Mutating a nanobody against the endodeoxyribonuclease RusA

Target, crossover junction endodeoxyribonuclease RusA: MISIRLPWPPSNNTYYRNTQSGTLISERGRSYRRSVLQHCLAQGIRRTAGPVRVVIHASPPDRRKRDLDNLLKGLLDSLTKAGAWDDDGLVDDLRIVRGEVKAGGEVLVTIEALA

Starting nanobody, numbered sequentially along the chain: QVKLQESGGGLVQPGGSLRLSCASSVPLFSKFGIGWYRQAPGKQRELVAGININGFELYADSVKGRFTISRDDAKNTVFLQMNSLTTEDTAVYYCNAVNISGSIEREYWGQGTQVTVSS

The two are predicted to dock like this:
């Protein structure tokens, strides 16, 4: 079981942009991927093989209403690209929990191999 | 005081290879992630490869399959093998050591080594 603290991810609408030929990652999405890489470097993340449980504790930056599922695409894509697991199809158990407000926002991601 | 020293930069033709080294004055591997960043003129400094305290390797998409990071714990040295170089890889390459403990971040940078890919 490993944990990593990450910045508040952009919402799904902000992580991707719509184009005439389809949906592409936005500049804010690419920036978030770079930030996730830097956090993976600074913290003791490991690659987790096989099916995983992922628990996300999301501490919002303020008290505005936010749908928790709007964090998931950017967060999980960025961790997949960083190599936290081989493929996002291996996330067999996913939980997201709203935490208390924290200035700037933060997510704590806990990754555990399923037996 | 931690000191990081890069070496191995130089001039190389497109398609060539270089091996960069980053030596540390003290043991870093138990406490720090080691990263290679690069900065081309007029561009932001970007992380291209790293290896964390657990040996987890990280690569930017632009270098995956061409660059390989490794470390030698006995020599306190991290290496970046750069293959299939293109002119877009021309930059100053910086070694970085980083550790985040709670709200305290410790970070050290080397002076940089120039890599120039030109015919």
């Amino acid at each position: 079981m490993i944990s990593i603290r990450l910045p508040w991810p952009p919402s799904n609408n902000t992580y991707y942009r719509n184009t005439q030929s389809g949906t592409l990652i936005s500049e804010r999405g690419r920036s978030y991927r770079r930030s996730v890489l830097q956090h993976c470097l600074a913290q003791g993340i490991r690659r987790t093989a096989g099916p995983v449980r992922v628990v996300i504790h999301a501490s919002p930056p303020d008290r505005r209403k936010r749908d928790l599922d709007n964090l998931l695409k950017g967060l999980l894509d960025s961790l997949t690209k960083a190599g936290a697991w081989d493929d996002d199809g291996l996330v067999d158990d996913l939980r997201i929990v709203r935490g208390e407000v924290k200035a700037g926002g933060e997510v704590l991601v806990t990754i555990e191999a399923l037996a | 005081q931690v000191k990081l020293q890069e070496s191995g930069g130089g001039l190389v033709q497109p398609g060539g290879s270089l091996r960069l080294s980053c030596a540390s004055s003290v043991p870093l591997f138990s406490k720090f992630g080691i990263g290679w960043y690069r900065q081309a003129p007029g561009k932001q400094r970007e992380l291209v490869a790293g290896i964390n305290i657990n040996g987890f390797e990280l690569y930017a998409d632009s270098v995956k399959g061409r660059f390989t990071i490794s470390r030698d714990d006995a020599k306190n040295t991290v290496f970046l093998q750069m293959n299939s170089l293109t002119t877009e890889d021309t930059a100053v390459y910086y070694c970085n050591a980083v550790n985040i403990s709670g709200s305290i971040e410790r970070e050290y940078w080397g002076q940089g080594t120039q890599v120039t890919v030109s015919s």

All structures and binding effects described here come from computed models of the complex, not from measurements.

The first design, Gly33→Glu/Gly35→Pro/Gly50→Leu/Tyr59→Lys, is predicted to be strongly deleterious. The three glycines, in CDR1 and CDR2, lie just within reach of target Leu41, while Tyr59 grazes target Leu37. The variant has no reliable binding pose. Crowding around Leu41 is plausible, but no single mutation can be blamed.

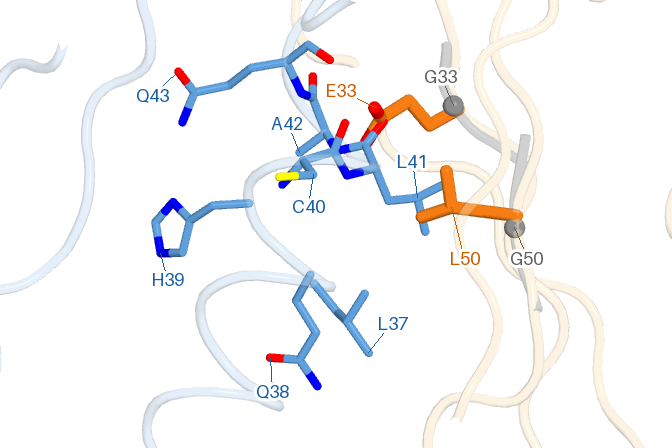
Gly33→Glu and Gly50→Leu are overlaid on the earlier pose near target Leu37 to Gln43, with old side chains gray, new ones orange and target residues blue. Throughout, dashed lines are the polar contacts of just the one model drawn; the text follows the consensus of the predictions, so the two can differ.

Phe56→Gly, in CDR2, is computed to be highly unfavorable. The ring rests against target Ile45, Arg46, Arg47 and Gly83, and without it the model finds no convincing complex. This loop patch probably needs a side chain to cover it.

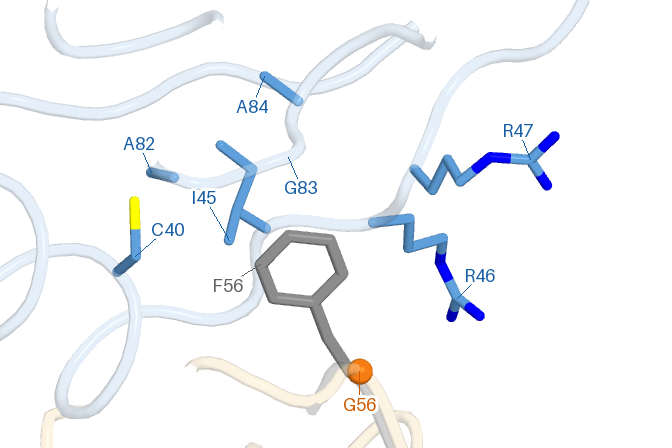
Phe56→Gly is overlaid on the earlier pose beside target Ile45, Arg46, Arg47 and Gly83.

For Phe56→Ile, the predicted effect is severely deleterious. Isoleucine keeps the position hydrophobic, yet the pose is again uncertain. Its branch next to the backbone may fit poorly in this arrangement.

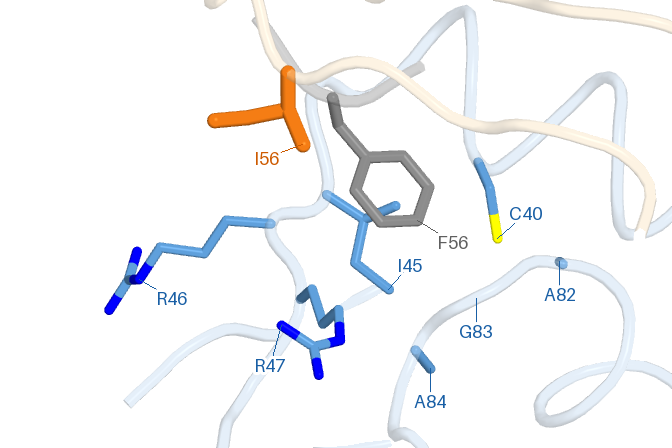
Phe56→Ile is shown with target Ile45, Arg46, Arg47 and Gly83.

Gly35→Tyr, in CDR1, is computed to be very unfavorable. A residue that only skims target Leu41 becomes a large aromatic one, and no dependable pose remains. There may be too little room for the ring.

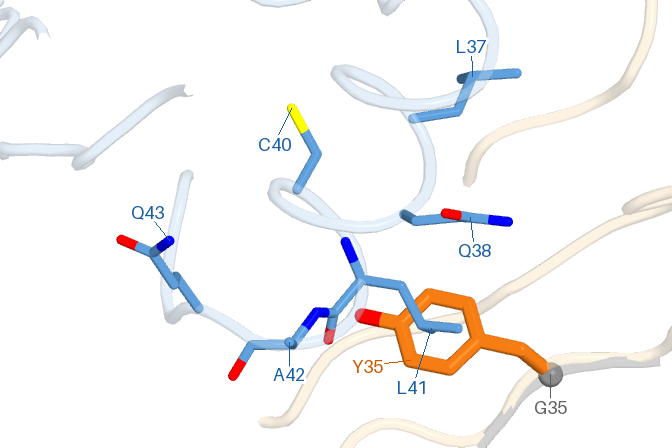
Gly35→Tyr is overlaid on the earlier pose near target Leu37, Gln38 and Leu41.

Phe56→Leu is predicted to be beneficial and becomes the best design so far. Leucine keeps only the packing against target Ile45, but binder Leu58 now reaches target Ala82, and Ile100 in CDR3 meets target Gln43. A smaller hydrophobic group, branched farther out than isoleucine, may let its neighbors settle closer.

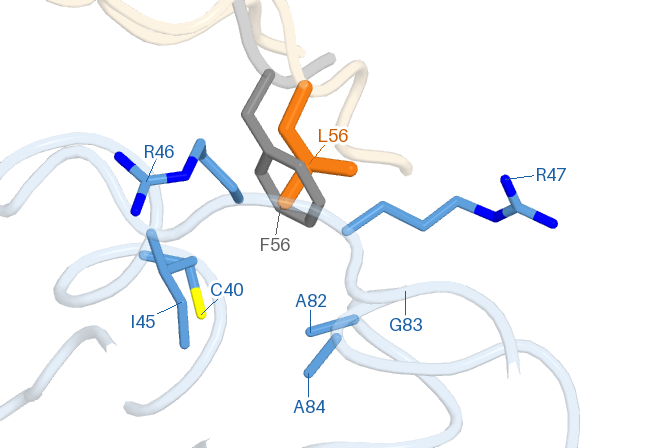
Phe56→Leu is shown with target Ile45, Arg46, Arg47 and Ala82.

Built on that design, Ile34→Leu/Gly50→Ile/Leu56→Val/Tyr59→Val is predicted to be roughly neutral and is not kept. The nanobody docks differently. Leu34 in CDR1 forms a backbone hydrogen bond to target Gln38, and Ile50, where glycine made scant contact, lies against target Leu37, Gln38 and Leu41. Residue 56 moves from target Ile45 to Leu41, while residue 59 loses its slight hold. Bulk at 50 and an early branch at 56 can evidently be accommodated in another pose, though with no net gain.

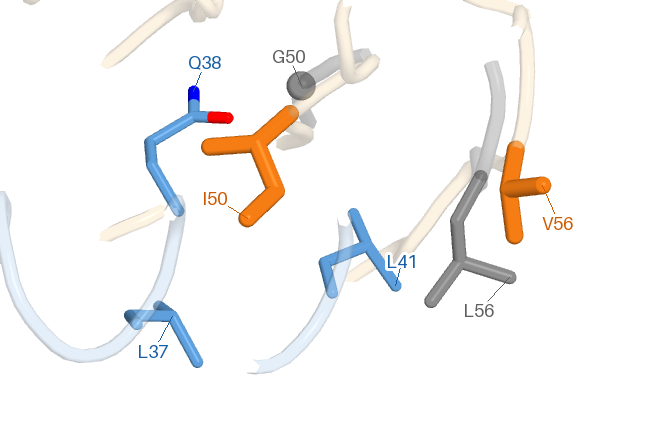
Leu56→Val and Gly50→Ile are shown near target Leu37, Gln38 and Leu41, with the old binder overlaid on the new pose.

Glu107→Asp, in CDR3, is computed to make little difference, so glutamate stays. Neither acid contacts the target consistently in this pose, which probably explains why shortening it hardly matters.

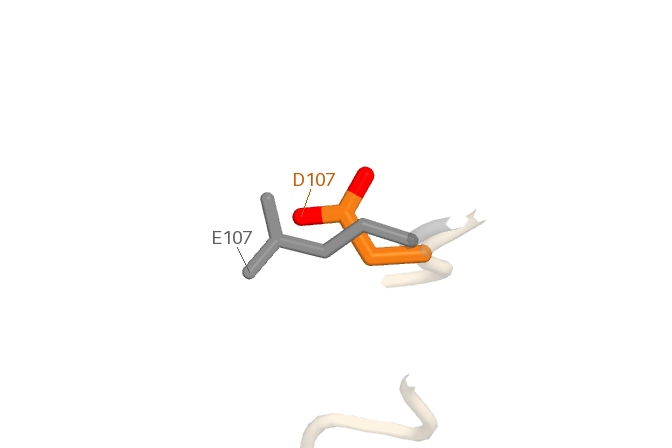
Glu107→Asp is shown with no target residue close enough to draw.

The combination Gly33→Trp/Gly50→Ile/Asn54→Glu/Tyr59→Met is predicted to be strongly deleterious, and it yields no trustworthy pose. Two glycines near target Leu41 become bulky, and the tyrosine near target Leu37 is replaced. Also gone is Asn54 of CDR2, whose amide bonds to the backbone of target Gly44 and rests on Arg46. Crowding or the missing hydrogen-bond donor could each contribute.

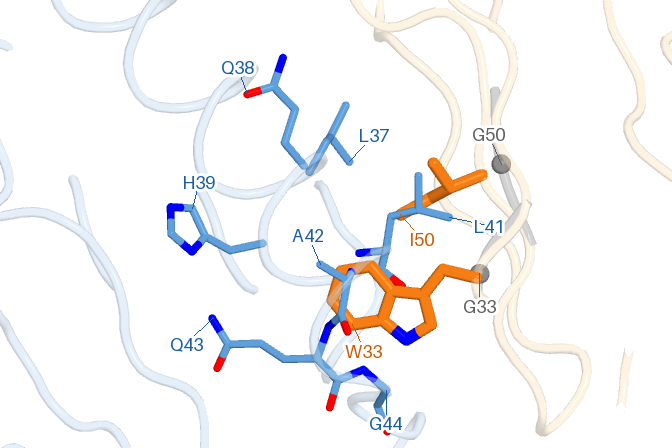
Gly33→Trp and Gly50→Ile are overlaid on the earlier pose near target Leu37, Gln38, Leu41 and Gly44.

On its own, Gly33→Phe is computed to be highly unfavorable. The glycine's faint contact with target Leu41 gives way to a complex the model cannot place reliably. This suggests that bulk at 33 is enough to disrupt the fit, even with a hydrophobic partner nearby.

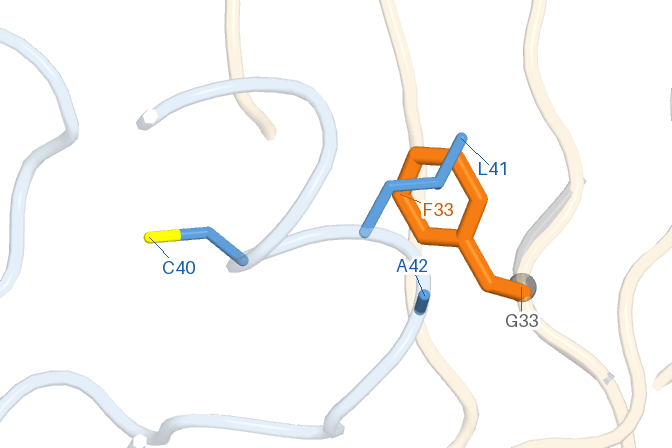
Gly33→Phe is overlaid on the earlier pose beside target Cys40, Leu41 and Ala42.

A large deleterious effect is predicted for Gly33→Leu/Gly35→Leu/Gly50→Trp/Ile53→Thr. All three glycines around target Leu41 grow, while Ile53 of CDR2, which leans on target Gly44, becomes smaller and polar. No credible pose emerges. Overfilling is again a reasonable guess, though the mutations cannot be separated.

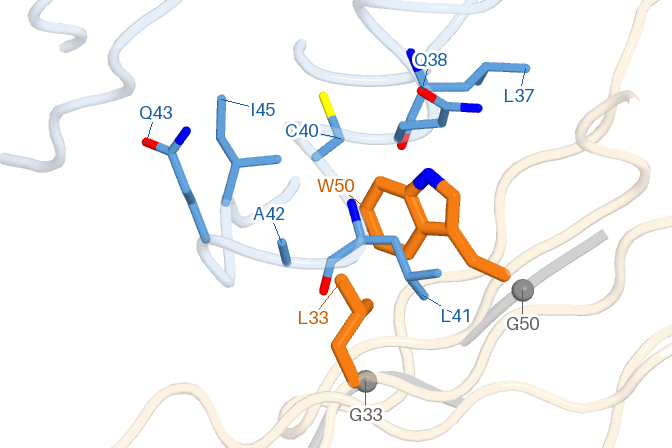
Gly50→Trp and Gly33→Leu are overlaid on the earlier pose near target Leu37, Leu41, Ala42 and Ile45.

Asn52→Ala/Leu56→Phe/Leu58→Ile/Glu105→Leu is computed to be favorable and takes over as the best design so far. The pose shifts. In CDR2, Ala52 gives up hydrogen bonds to the backbone of target Cys40 and Ile45 but still lies against Leu41. The restored Phe56 covers target Ile45, Arg46 and Arg47, while Ile58 only brushes the surface where leucine packed. In CDR3, Leu105 meets target Gln38 and His39, where glutamate had no stable contact.

Among the unchanged binder residues, Ile53 gains a main-chain hydrogen bond with target Leu41 and packs against Ala42, and framework Gln44 bonds to target Arg30. Framework Leu47 leaves target Gln38 and Leu41, and Asn54 leaves Arg46. Shrinking residue 52 may let CDR2 approach the helix end while Leu105 adds hydrophobic cover, but the credit belongs to all four mutations together.

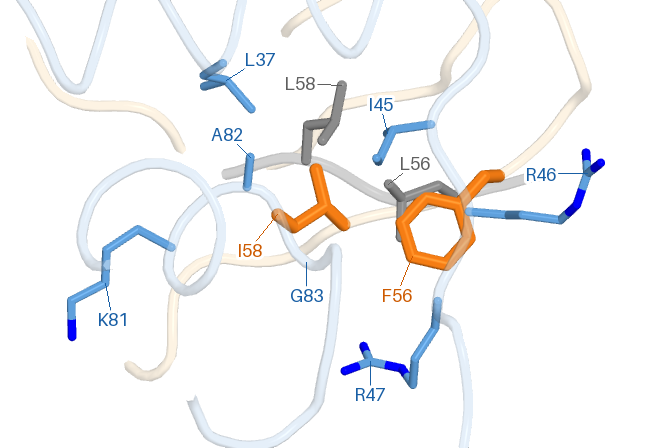
Leu56→Phe and Leu58→Ile are shown with target Leu37, Ile45, Arg46, Arg47, Lys81 and Ala82.

In this new background, Gly33→Phe is predicted to be deleterious. The ring does pack against target Leu41 and Ala42, which glycine only grazes, but the nanobody moves. Binder Ile53 and Asn54 gain hydrogen bonds to the backbone of target Ala42 and Gln43, and binder Leu47 trades target Leu37 for Leu41. The bond to target Arg30 and Ala52's contact with Leu41 disappear. Making room for the ring seems to cost more than it returns.

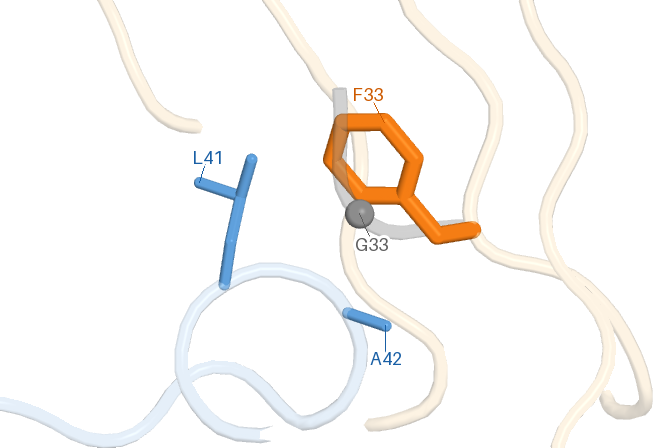
Gly33→Phe is shown beside target Leu41 and Ala42.

Gly33→Pro is computed to be strongly unfavorable. Proline also presses on target Leu41 and Ala42, and binder Ile100 picks up target His39. However, binder Ile53 loses target Gln43 and Gly44, and Val98 in CDR3 loses Ala42. Even a compact, rigid residue here appears to disturb the neighboring loops.

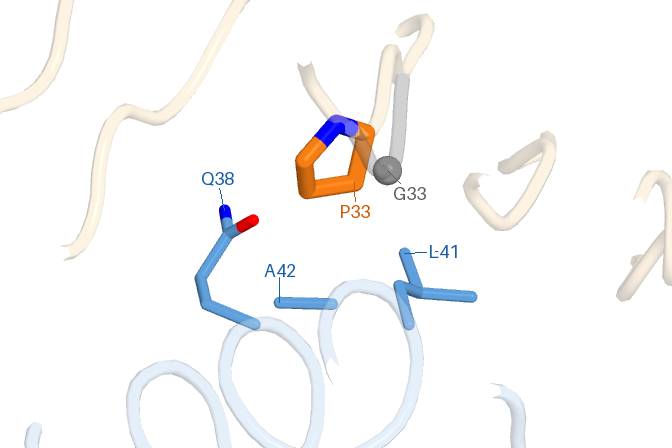
Gly33→Pro is shown with target Gln38, Leu41 and Ala42.

The prediction for Ile53→Pro/Gly102→Ser/Ser103→Lys/Glu107→Ile is severely deleterious. Proline has no backbone NH to donate, and residue 53 loses its hydrogen bond with target Leu41 and most of its packing on Ala42 to Gly44. Since the pose shifted, Glu107 has had a salt bridge with target Arg34 and a hydrogen bond to Gln38, neither of which isoleucine can make. CDR3 residues 102 and 103 have little or no contact before or after, so the losses at 53 and 107 are the likelier causes.

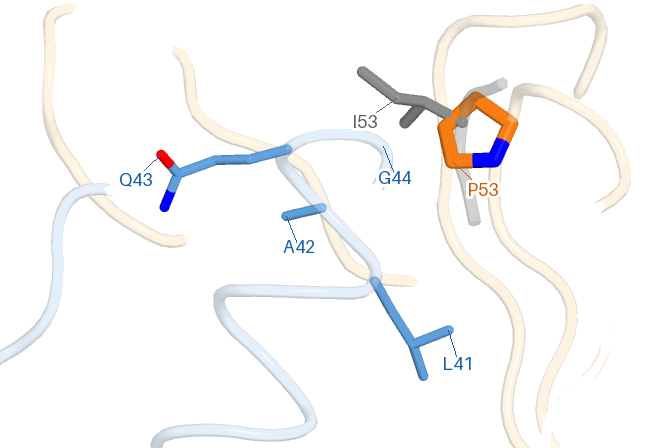
Ile53→Pro is shown with target Leu41, Ala42, Gln43 and Gly44.

Ile53→Leu/Asn54→Asp/Ile58→Val/Val98→Ala is computed to be very unfavorable. Leu53 retains only target Ala42. Aspartate, lacking the amide NH₂, loses Asn54's hydrogen bonds to the backbone of target Gly44 and Ile45. Val58 remains marginal, Ala98 hardly reaches target Gln38 and Ala42 where valine packed, and binder Ile100 also slips off Ala42. These modest changes seem to loosen the interface collectively, despite a new contact between framework Tyr37 and target Arg34.

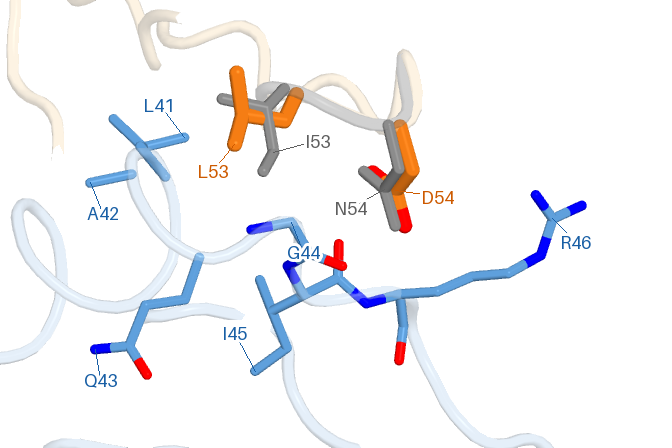
Ile53→Leu and Asn54→Asp are shown along target Leu41 to Arg46.

Gly102→Lys is predicted to be essentially neutral and is not kept. Neither residue holds a lasting contact with the target, so this CDR3 position probably contributes little.

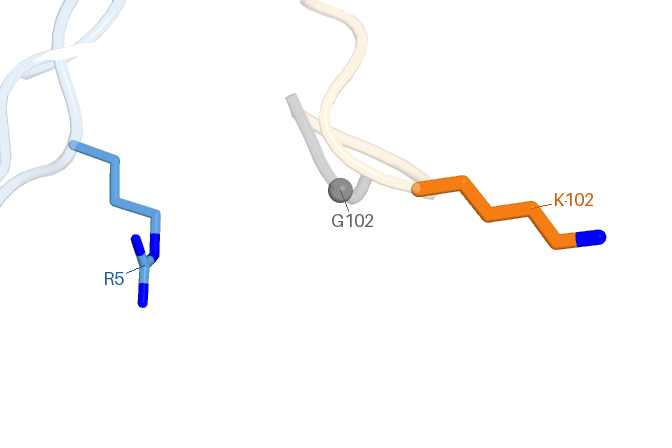
Gly102→Lys is shown with target Arg5.

The best design overall carries Asn52→Ala/Leu58→Ile/Glu105→Leu, with Phe56 back as it began. It is computed to be far more favorable than the starting nanobody, and its interface is modelled with confidence.

Final nanobody: QVKLQESGGGLVQPGGSLRLSCASSVPLFSKFGIGWYRQAPGKQRELVAGIAINGFEIYADSVKGRFTISRDDAKNTVFLQMNSLTTEDTAVYYCNAVNISGSILREYWGQGTQVTVSS

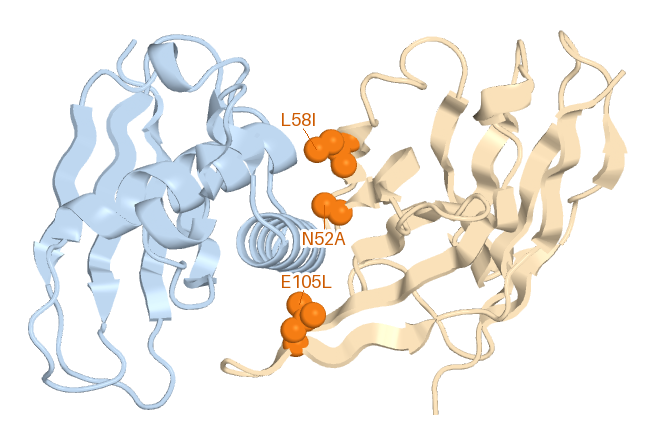
The whole final complex is shown with the target pale blue, the binder pale orange and side chains that differ from the start as orange spheres.

The predictions favor a binder that fits closely around RusA's helix at Leu37 to Gln43 and the loop that follows. On the nanobody, that means a small Ala52 against target Leu41, Ile53 at the helix end with its main-chain hydrogen bond intact, and an amide at 54 for the backbone of target Gly44 and Ile45. Position 56 suits phenylalanine or leucine over target Ile45, depending on its neighbors. Hydrophobic Val98, Ile100 and Leu105 cover target Gln38, His39, Ala42 and Gln43, and framework Leu47 covers Leu37. Polar contacts complete the interface, with binder Gln44 reaching target Arg30, Asn96 reaching Gln38, and acidic Glu107 pairing with Arg34. Support for many of these choices comes from modelled contacts and combined mutations only.

The models argue against replacing binder Gly33 or Gly35, or putting glycine or isoleucine at 56. They also discourage combinations that remove the hydrogen bonds at 53, 54 or 107, and they show no advantage from enlarging Gly50 or adding a charge at 102.